A proline sits in a loop of the target, a DUF4426 domain-containing protein from Gammaproteobacteria, offering its nonpolar ring at a site otherwise made largely of polar strand residues. The binder is a nanobody (VHH) of 112 residues. Every structure here is predicted, and every binding outcome is inferred from those structures rather than measured.

Target sequence: MNPAPVTRKLAGVMLALVLCQFGQAEQSVEVGGYTVHYSVVPSTFLQPSVAARHNIVRANNRAVITIAARHERSMKPPSQISGSFTNLLSQKIALEFKQIVEGDARYFIAAFLYTSEEPLTFRIQLHLADGPKSVTFKQAVYAL

Starting nanobody: EVQLVESGGGLVQAGGSLRLSCVASGIDVSESMMAWYRQPPGNERDWVATISSAETYYADSVKGRFTVSRDNAKNTLYLQMNSLEPEDTATYYCWDSSGDIWGQGTLVTVSS

Here is the predicted structure of the unmutated complex.
């Protein structure tokens, strides 16, 4: 008896609900044969049970960035991820990613402190099958 | 300003060994994902090896023969190349993830 399908549905529904509430908050970029999906939301938008399960602090001054990379014909995730963001003052803040596995869903999440309404420039490095790749995008947390 | 300077290339006979160095400035190599790439004459640049804070990764063509490492005190990335083959002939480049920066390259020629 394998309850994995319920976990997949719950993870997918939660992500879709967050994205729907925020309109087009989720974005994507193509790199190395992968589609890299990213979202940046306040930590208080995570369900308390999800945040607790993964040791994520929910607070008004904390946000999370979520990265999921999917290959058209492979479920193989990137072997490593790292990254940082810069604010409008060019201050660089390192991101500490952890991998989240919810059924078949595999994604990376990092929590960070933020000042509201400021656009941030994210630089993410993904180690894919043919080596490391960089992805850069601009996103504000309040874009909700 | 981030700068990467490769050295250690040269002519070596098949079966021989070389160690390449990449001296970095403007970054902390201990906190960066860094990699070696190579460009054989007339070909595209290929990934060789990666080192991050916790892990190393190798292309299949070099596994067991090449070792990537770093000396954080010297802010230097290394590539130890053993059992060299003529197809290893290439210009070798150092790459840093934090700035998406490349070095100038160092030529390795492996003669039969």

Numbering runs sequentially along each chain, not by an antibody scheme, and residues are the binder's unless marked as the target's.

The proline is target P132. At the start, A35 in CDR1 and W95 in CDR3 rest against it, framework Y37 hydrogen bonds to its backbone, and framework W47 covers it along with target H127, D130 and G131. In CDR2, T50 hydrogen bonds to target H127, while S52 and Y57 do so to target Q80. M33 in CDR1 also meets target Q80, and S97 in CDR3 lies against target Q125. Each design is made from, and compared with, the best so far, called the parent.

## Design 1: A35T and D100E

A35T in CDR1 and D100E in CDR3 together have a negative predicted effect. A35 rests on target P132 in the parent, while D100 has no steady partner. The mutant cannot be placed reliably on the target. A branched threonine may crowd the proline, but the two mutations are not separated here. The starting nanobody remains the parent.

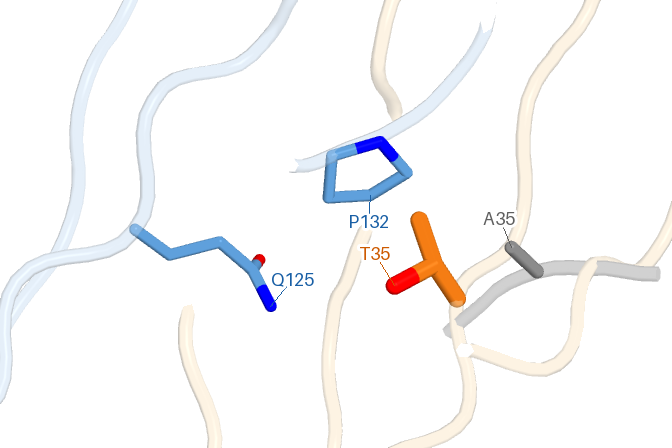
A35T near target Q125 and P132, with the old side chain gray, the new one orange and target residues blue. Each close-up shows one of several predicted models, with close polar atoms joined by dashes; the discussion ignores those that don't recur across predictions.

## Design 2: S52F

With S52F in CDR2, predicted affinity increases greatly. Serine's hydrogen bond to target Q80 gives way to a phenyl ring lying against the same residue. Glutamine is polar, but its methylenes and flat amide offer a packing surface, and covering it is probably worth more than a hydrogen bond that water can also supply. F52 is carried forward.

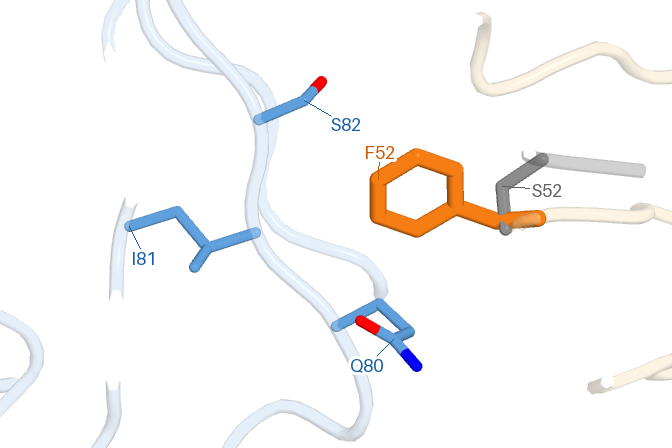
S52F beside target Q80, I81 and S82.

## Design 3: M33L

M33L in CDR1 decreases predicted affinity sharply. The parent's methionine touches both target Q80 and P132, whereas leucine yields no dependable complex. Both are hydrophobic, so shape is the likely issue: a slender, flexible chain may fit where a branched one cannot. M33 stays.

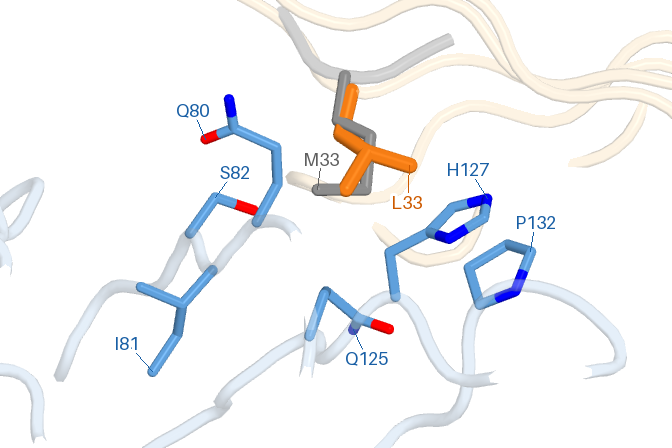
M33L among target Q80, S82, Q125, H127 and P132.

## Design 4: F52Y and S98K

The predicted effect of F52Y in CDR2 with S98K in CDR3 is strongly negative. In the parent, F52 lies on target Q80 and the backbone of S98 hydrogen bonds to target K92. The mutant's placement is uncertain. The added hydroxyl may fit poorly, or the new lysine may repel target K92. Neither mutation is kept.

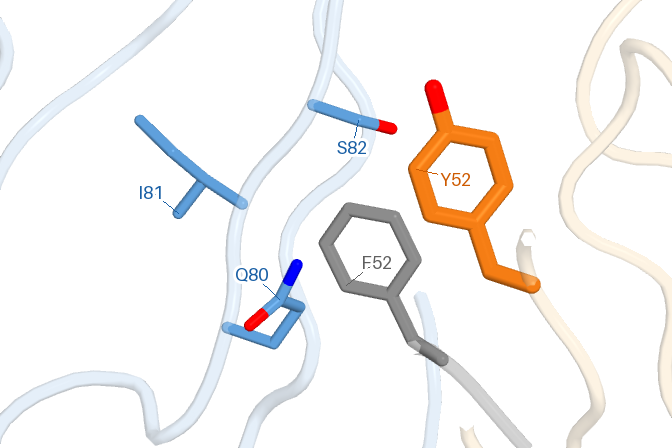
F52Y next to target Q80, I81 and S82.

## Design 5: E55Q and S98Q

E55Q in CDR2 and S98Q in CDR3 leave predicted affinity essentially unchanged. Position 55 only grazes target Q80 in either form, and position 98 keeps its backbone hydrogen bond to target K92. A main-chain bond can survive a side-chain swap, and the glutamines appear to add nothing. The parent stands.

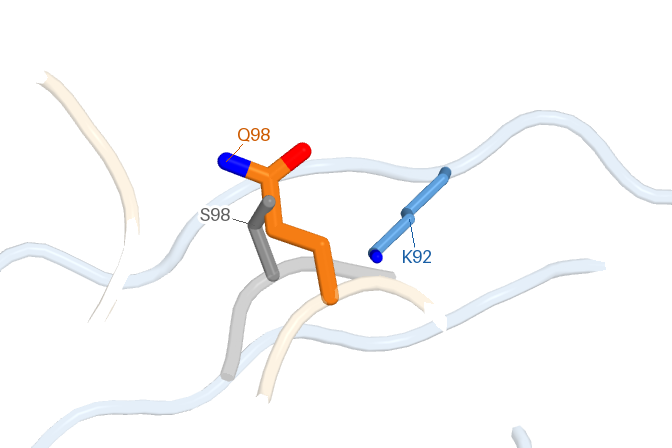
S98Q alongside target K92.

## Design 6: Y57N and D100H

Predicted affinity decreases with Y57N in CDR2 and D100H in CDR3. Tyrosine spans target S79, Q80 and H127, but the smaller asparagine reaches only the last. D100, which forms a salt bridge with target R123 in this parent, becomes a mostly neutral histidine that scarcely meets it. Either loss could matter, and a contact gained between A35 and target P132 does not compensate. The pair is dropped.

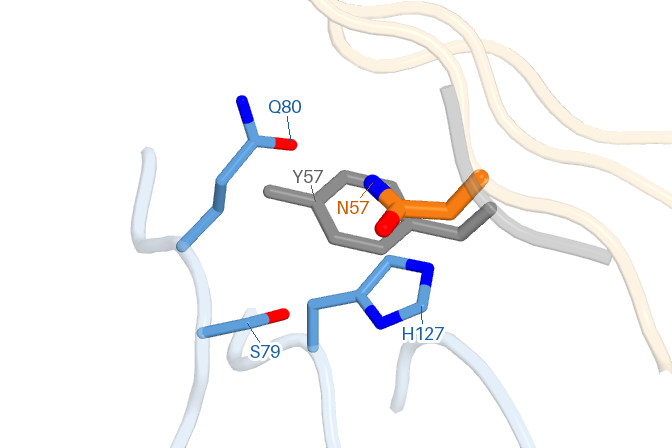
Y57N with target S79, Q80 and H127.

## Design 7: S98Y and D100E

S98Y and D100E, both in CDR3, have a positive predicted effect. Y98 retains the backbone bond to target K92 and also packs against that lysine, whose long aliphatic stem suits an aromatic ring. E100 preserves the salt bridge with target R123 and, being a methylene longer, adds hydrogen bonds to target Q125 and S134.

Either mutation may contribute, and both enter the parent. D100E also appears in design 1, whose decrease may therefore reflect A35T or the different background.

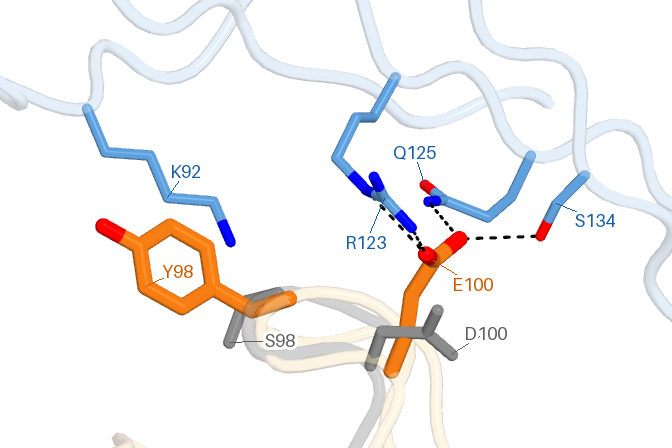
S98Y and D100E facing target K92, R123, Q125 and S134.

## Design 8: F52L and Y57L

Combining F52L and Y57L in CDR2 causes a large decrease in predicted affinity. F52 now covers target Q80 and S82, and leucine retains only the glutamine. L57 still meets target Q80 and H127, but loses target S79 and the hydrogen bond to target Q80, although E55 gains one there. Hydrophobicity alone seems a poor substitute for broad rings, so the aromatics stay.

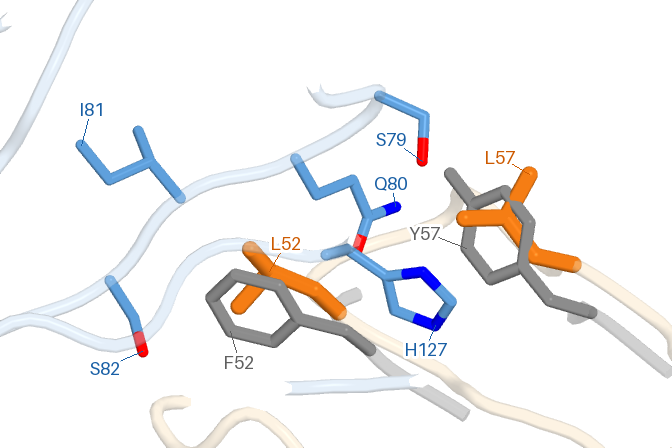
F52L and Y57L against target S79, Q80, S82 and H127.

## Design 9: Y57G and Y98E

For Y57G in CDR2 with Y98E in CDR3, the predicted effect is heavily negative, and no convincing bound arrangement emerges. Glycine removes the side chain covering target S79, Q80 and H127, while glutamate replaces the ring on target K92. An acid near a lysine looks attractive, but any such benefit fails to rescue this pair. Both tyrosines remain.

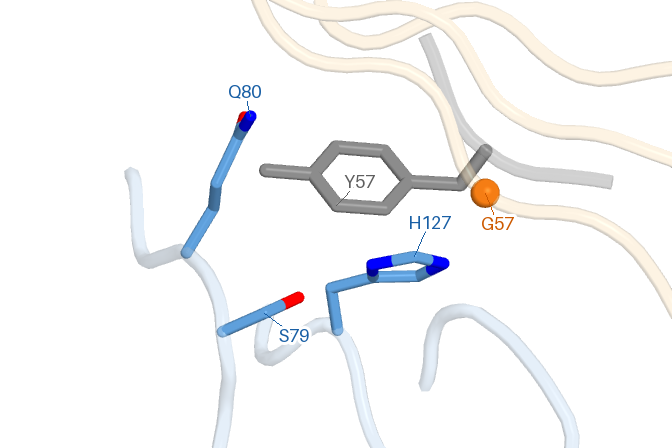
Y57G near target S79, Q80 and H127.

## Design 10: F52A and Y98S

F52A in CDR2 and Y98S in CDR3 decrease predicted affinity steeply. Alanine touches target Q80 but loses target S82. Serine gives up both packing and backbone bonding with target K92, merely brushing target R123. Other contacts shift too: M33 gains target Q125, while W95 loses its packing and E100 its hydrogen bond there. The rings may help hold the whole interface in register, and the parent keeps them.

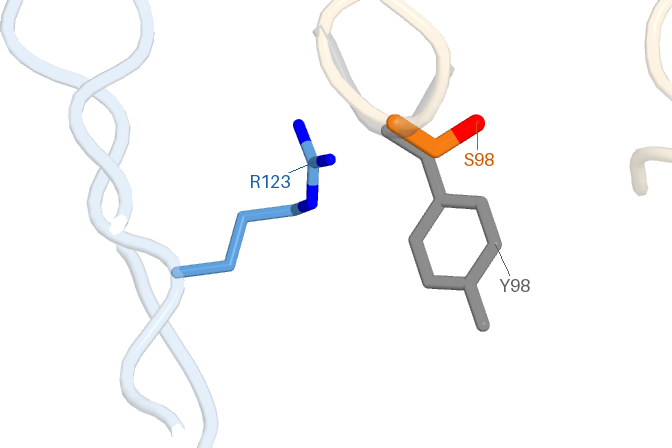
Y98S near target R123, with the old binder laid onto the new pose.

## Design 11: A35F and G99D

A35F in CDR1 plus G99D in CDR3 gives a strongly negative predicted effect. Alanine just skims target P132, whereas phenylalanine presses on it and on target Q125. Yet M33 and W95 lose the proline, and W47 loses target D130, suggesting that the new ring displaces its neighbours. Position 99 stays in marginal contact with target K92, though losing glycine could strain the loop. Neither change is adopted.

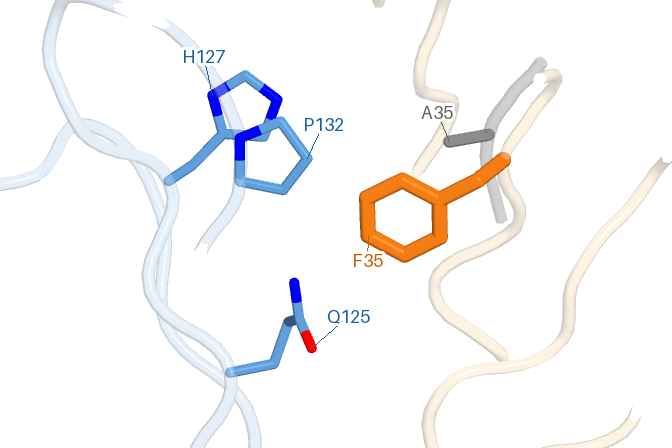
A35F beside target Q125, H127 and P132.

## Design 12: F52R and G99F

Predicted affinity decreases greatly when F52R in CDR2 accompanies G99F in CDR3. A flexible, charged chain replaces the ring on target Q80 and S82, and a bulky ring replaces the glycine near target K92. Either could be disruptive, but there is no trustworthy complex to show how. The parent is retained.

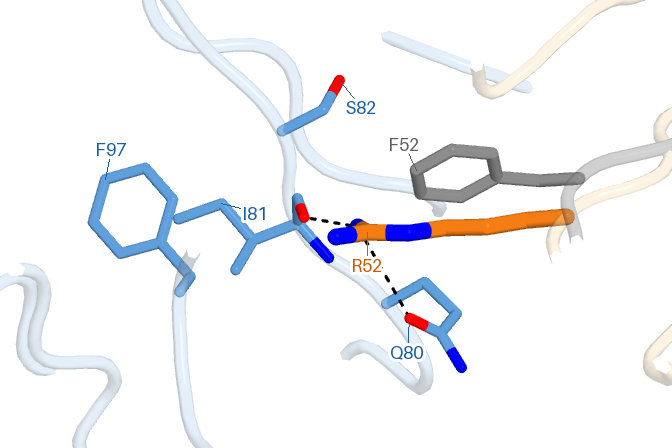
F52R with target Q80, I81 and S82.

## Design 13: S97L and Y98S

The adjacent CDR3 mutations S97L and Y98S have a negative predicted effect. Leucine keeps contact with target Q125 and reaches target P132, but the backbone bond to the glutamine disappears. Position 98 leaves target K92 and bonds through its backbone to target R123 instead. M33 also loses the proline, and Y57 its hydrogen bond to target Q80. CDR3 seems to settle less favorably, and the pair is set aside.

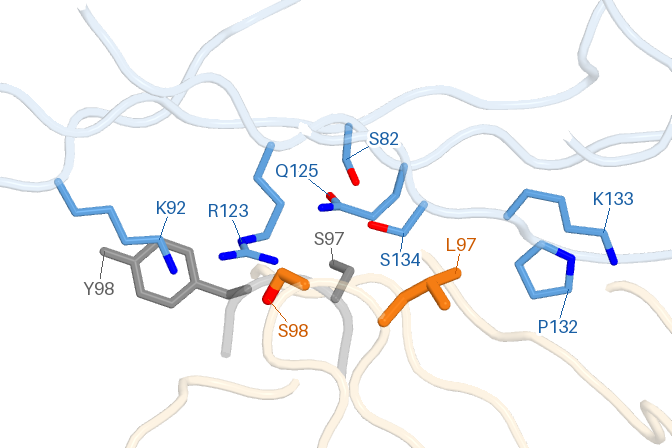
S97L and Y98S among target K92, R123, Q125 and P132.

## Design 14: F52R and Y57K

With F52R and Y57K in CDR2, the predicted effect is severely negative. The parent's rings together cover target S79, Q80, S82 and H127, while the mutant finds no well-defined position. These target residues offer no negative charge, so burying two cations against them would probably be costly. F52 and Y57 stay.

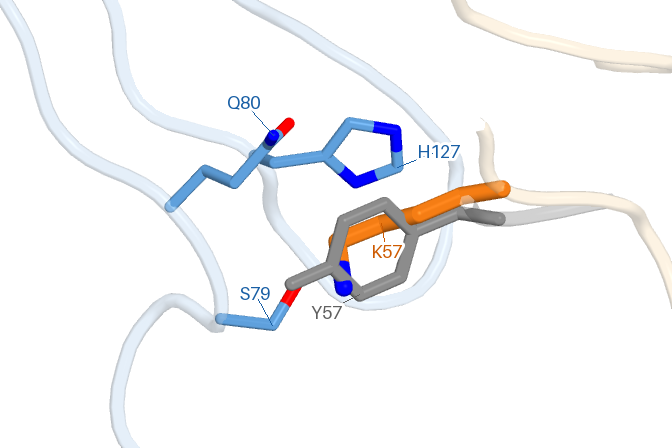
Y57K facing target S79, Q80 and H127.

## Design 15: E100H

E100H alone, in CDR3, decreases predicted affinity. Glutamate's salt bridge with target R123 and its hydrogen bonds to target Q125 and S134 all vanish, and histidine finds no lasting partner. This single mutation isolates position 100 and supports the inference that its carboxylate contributes. E100 is kept.

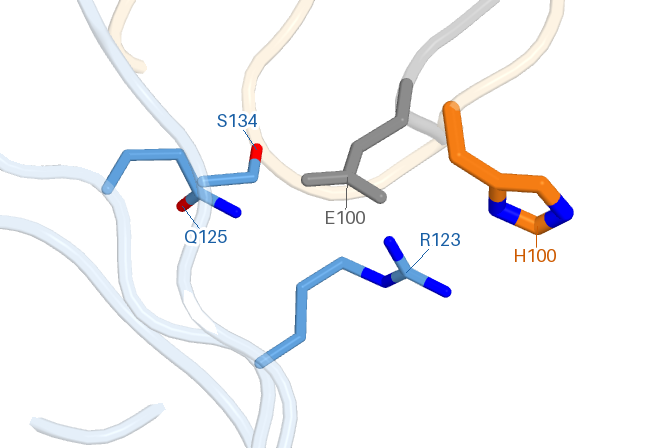
E100H near target R123, Q125 and S134.

## Design 16: S97T and E100P

A large decrease in predicted affinity follows S97T and E100P in CDR3. Threonine still lies against target Q125 but lacks the backbone bond. Proline trades glutamate's polar network for a glancing contact with target S134, and Y98 loses its backbone bond to target K92. Proline and the branched threonine both restrict the main chain, so the loop may be distorted. The parent is unchanged.

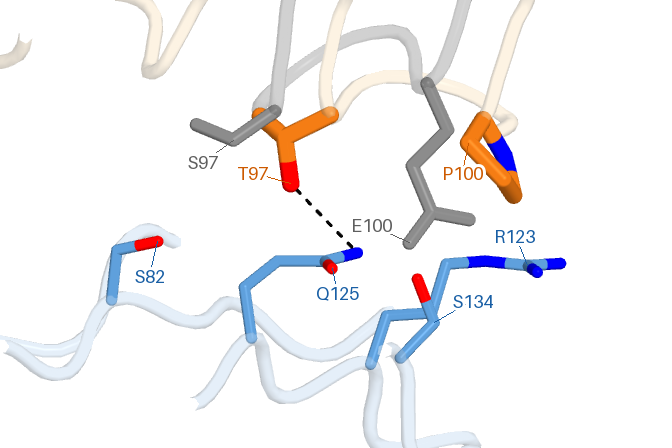
S97T and E100P with target S82, R123, Q125 and S134.

## Design 17: S32T and Y98W

Predicted affinity increases with S32T in CDR1 and Y98W in CDR3. Tryptophan preserves the backbone bond and packing at target K92, and its larger ring system extends along the strand to target I93 and A94. Position 32 has no steady target contact before or after. W98 is thus the likelier cause, though it is not tested alone. Both mutations are kept.

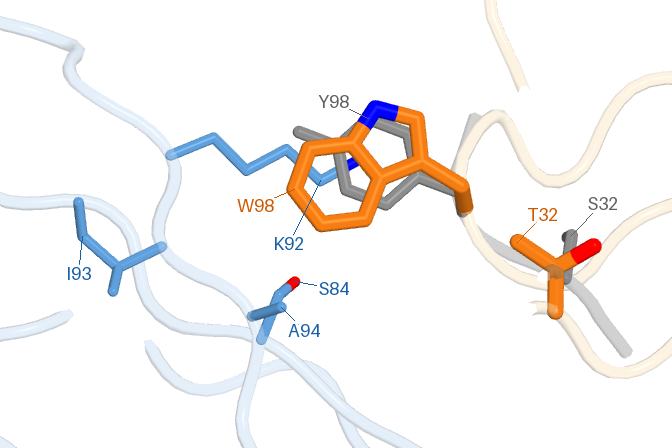
Y98W and S32T, shown with target S84, K92, I93 and A94.

## What the predictions favor

Design 17 is the best overall, carrying S32T, S52F, S98W and D100E. Its interface is confidently modelled, and its predicted affinity is far above that of the start.

Final nanobody: EVQLVESGGGLVQAGGSLRLSCVASGIDVSETMMAWYRQPPGNERDWVATIFSAETYYADSVKGRFTVSRDNAKNTLYLQMNSLEPEDTATYYCWDSWGEIWGQGTLVTVSS

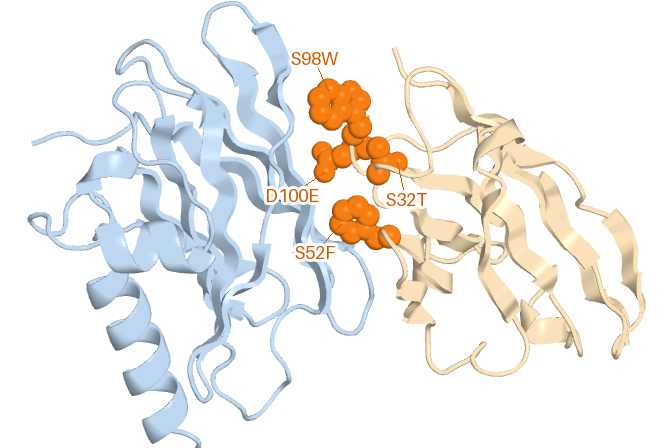
The final complex, with the target pale blue, the binder pale orange and side chains that differ from the start as orange spheres.

The predictions favor aromatic rings laid over this target's polar strands. Phenylalanine at 52 covers target Q80 and S82, and is the one gain traced to a single mutation. Tyrosine at 57 spans target S79, Q80 and H127, and tryptophan at 98 lies along target K92, I93 and A94, although support for these two comes from paired mutations.

For polar contacts, they favor glutamate at 100, facing target R123, Q125 and S134, and a CDR3 whose backbone bonds to target Q125 from a small serine at 97 and to target K92 from position 98. Around target P132, they favor flexible M33 and small A35 alongside W47 and W95. Those tryptophans, like T50 at target H127, persist in the interface but are never varied.

The changes to avoid, according to these predictions, are leucine at 33 and histidine at 100. Paired mutations also argue, less directly, against extra bulk at 35, 97 or 99, proline at 100, charge at 98, and small, aliphatic or positively charged replacements for the CDR2 rings.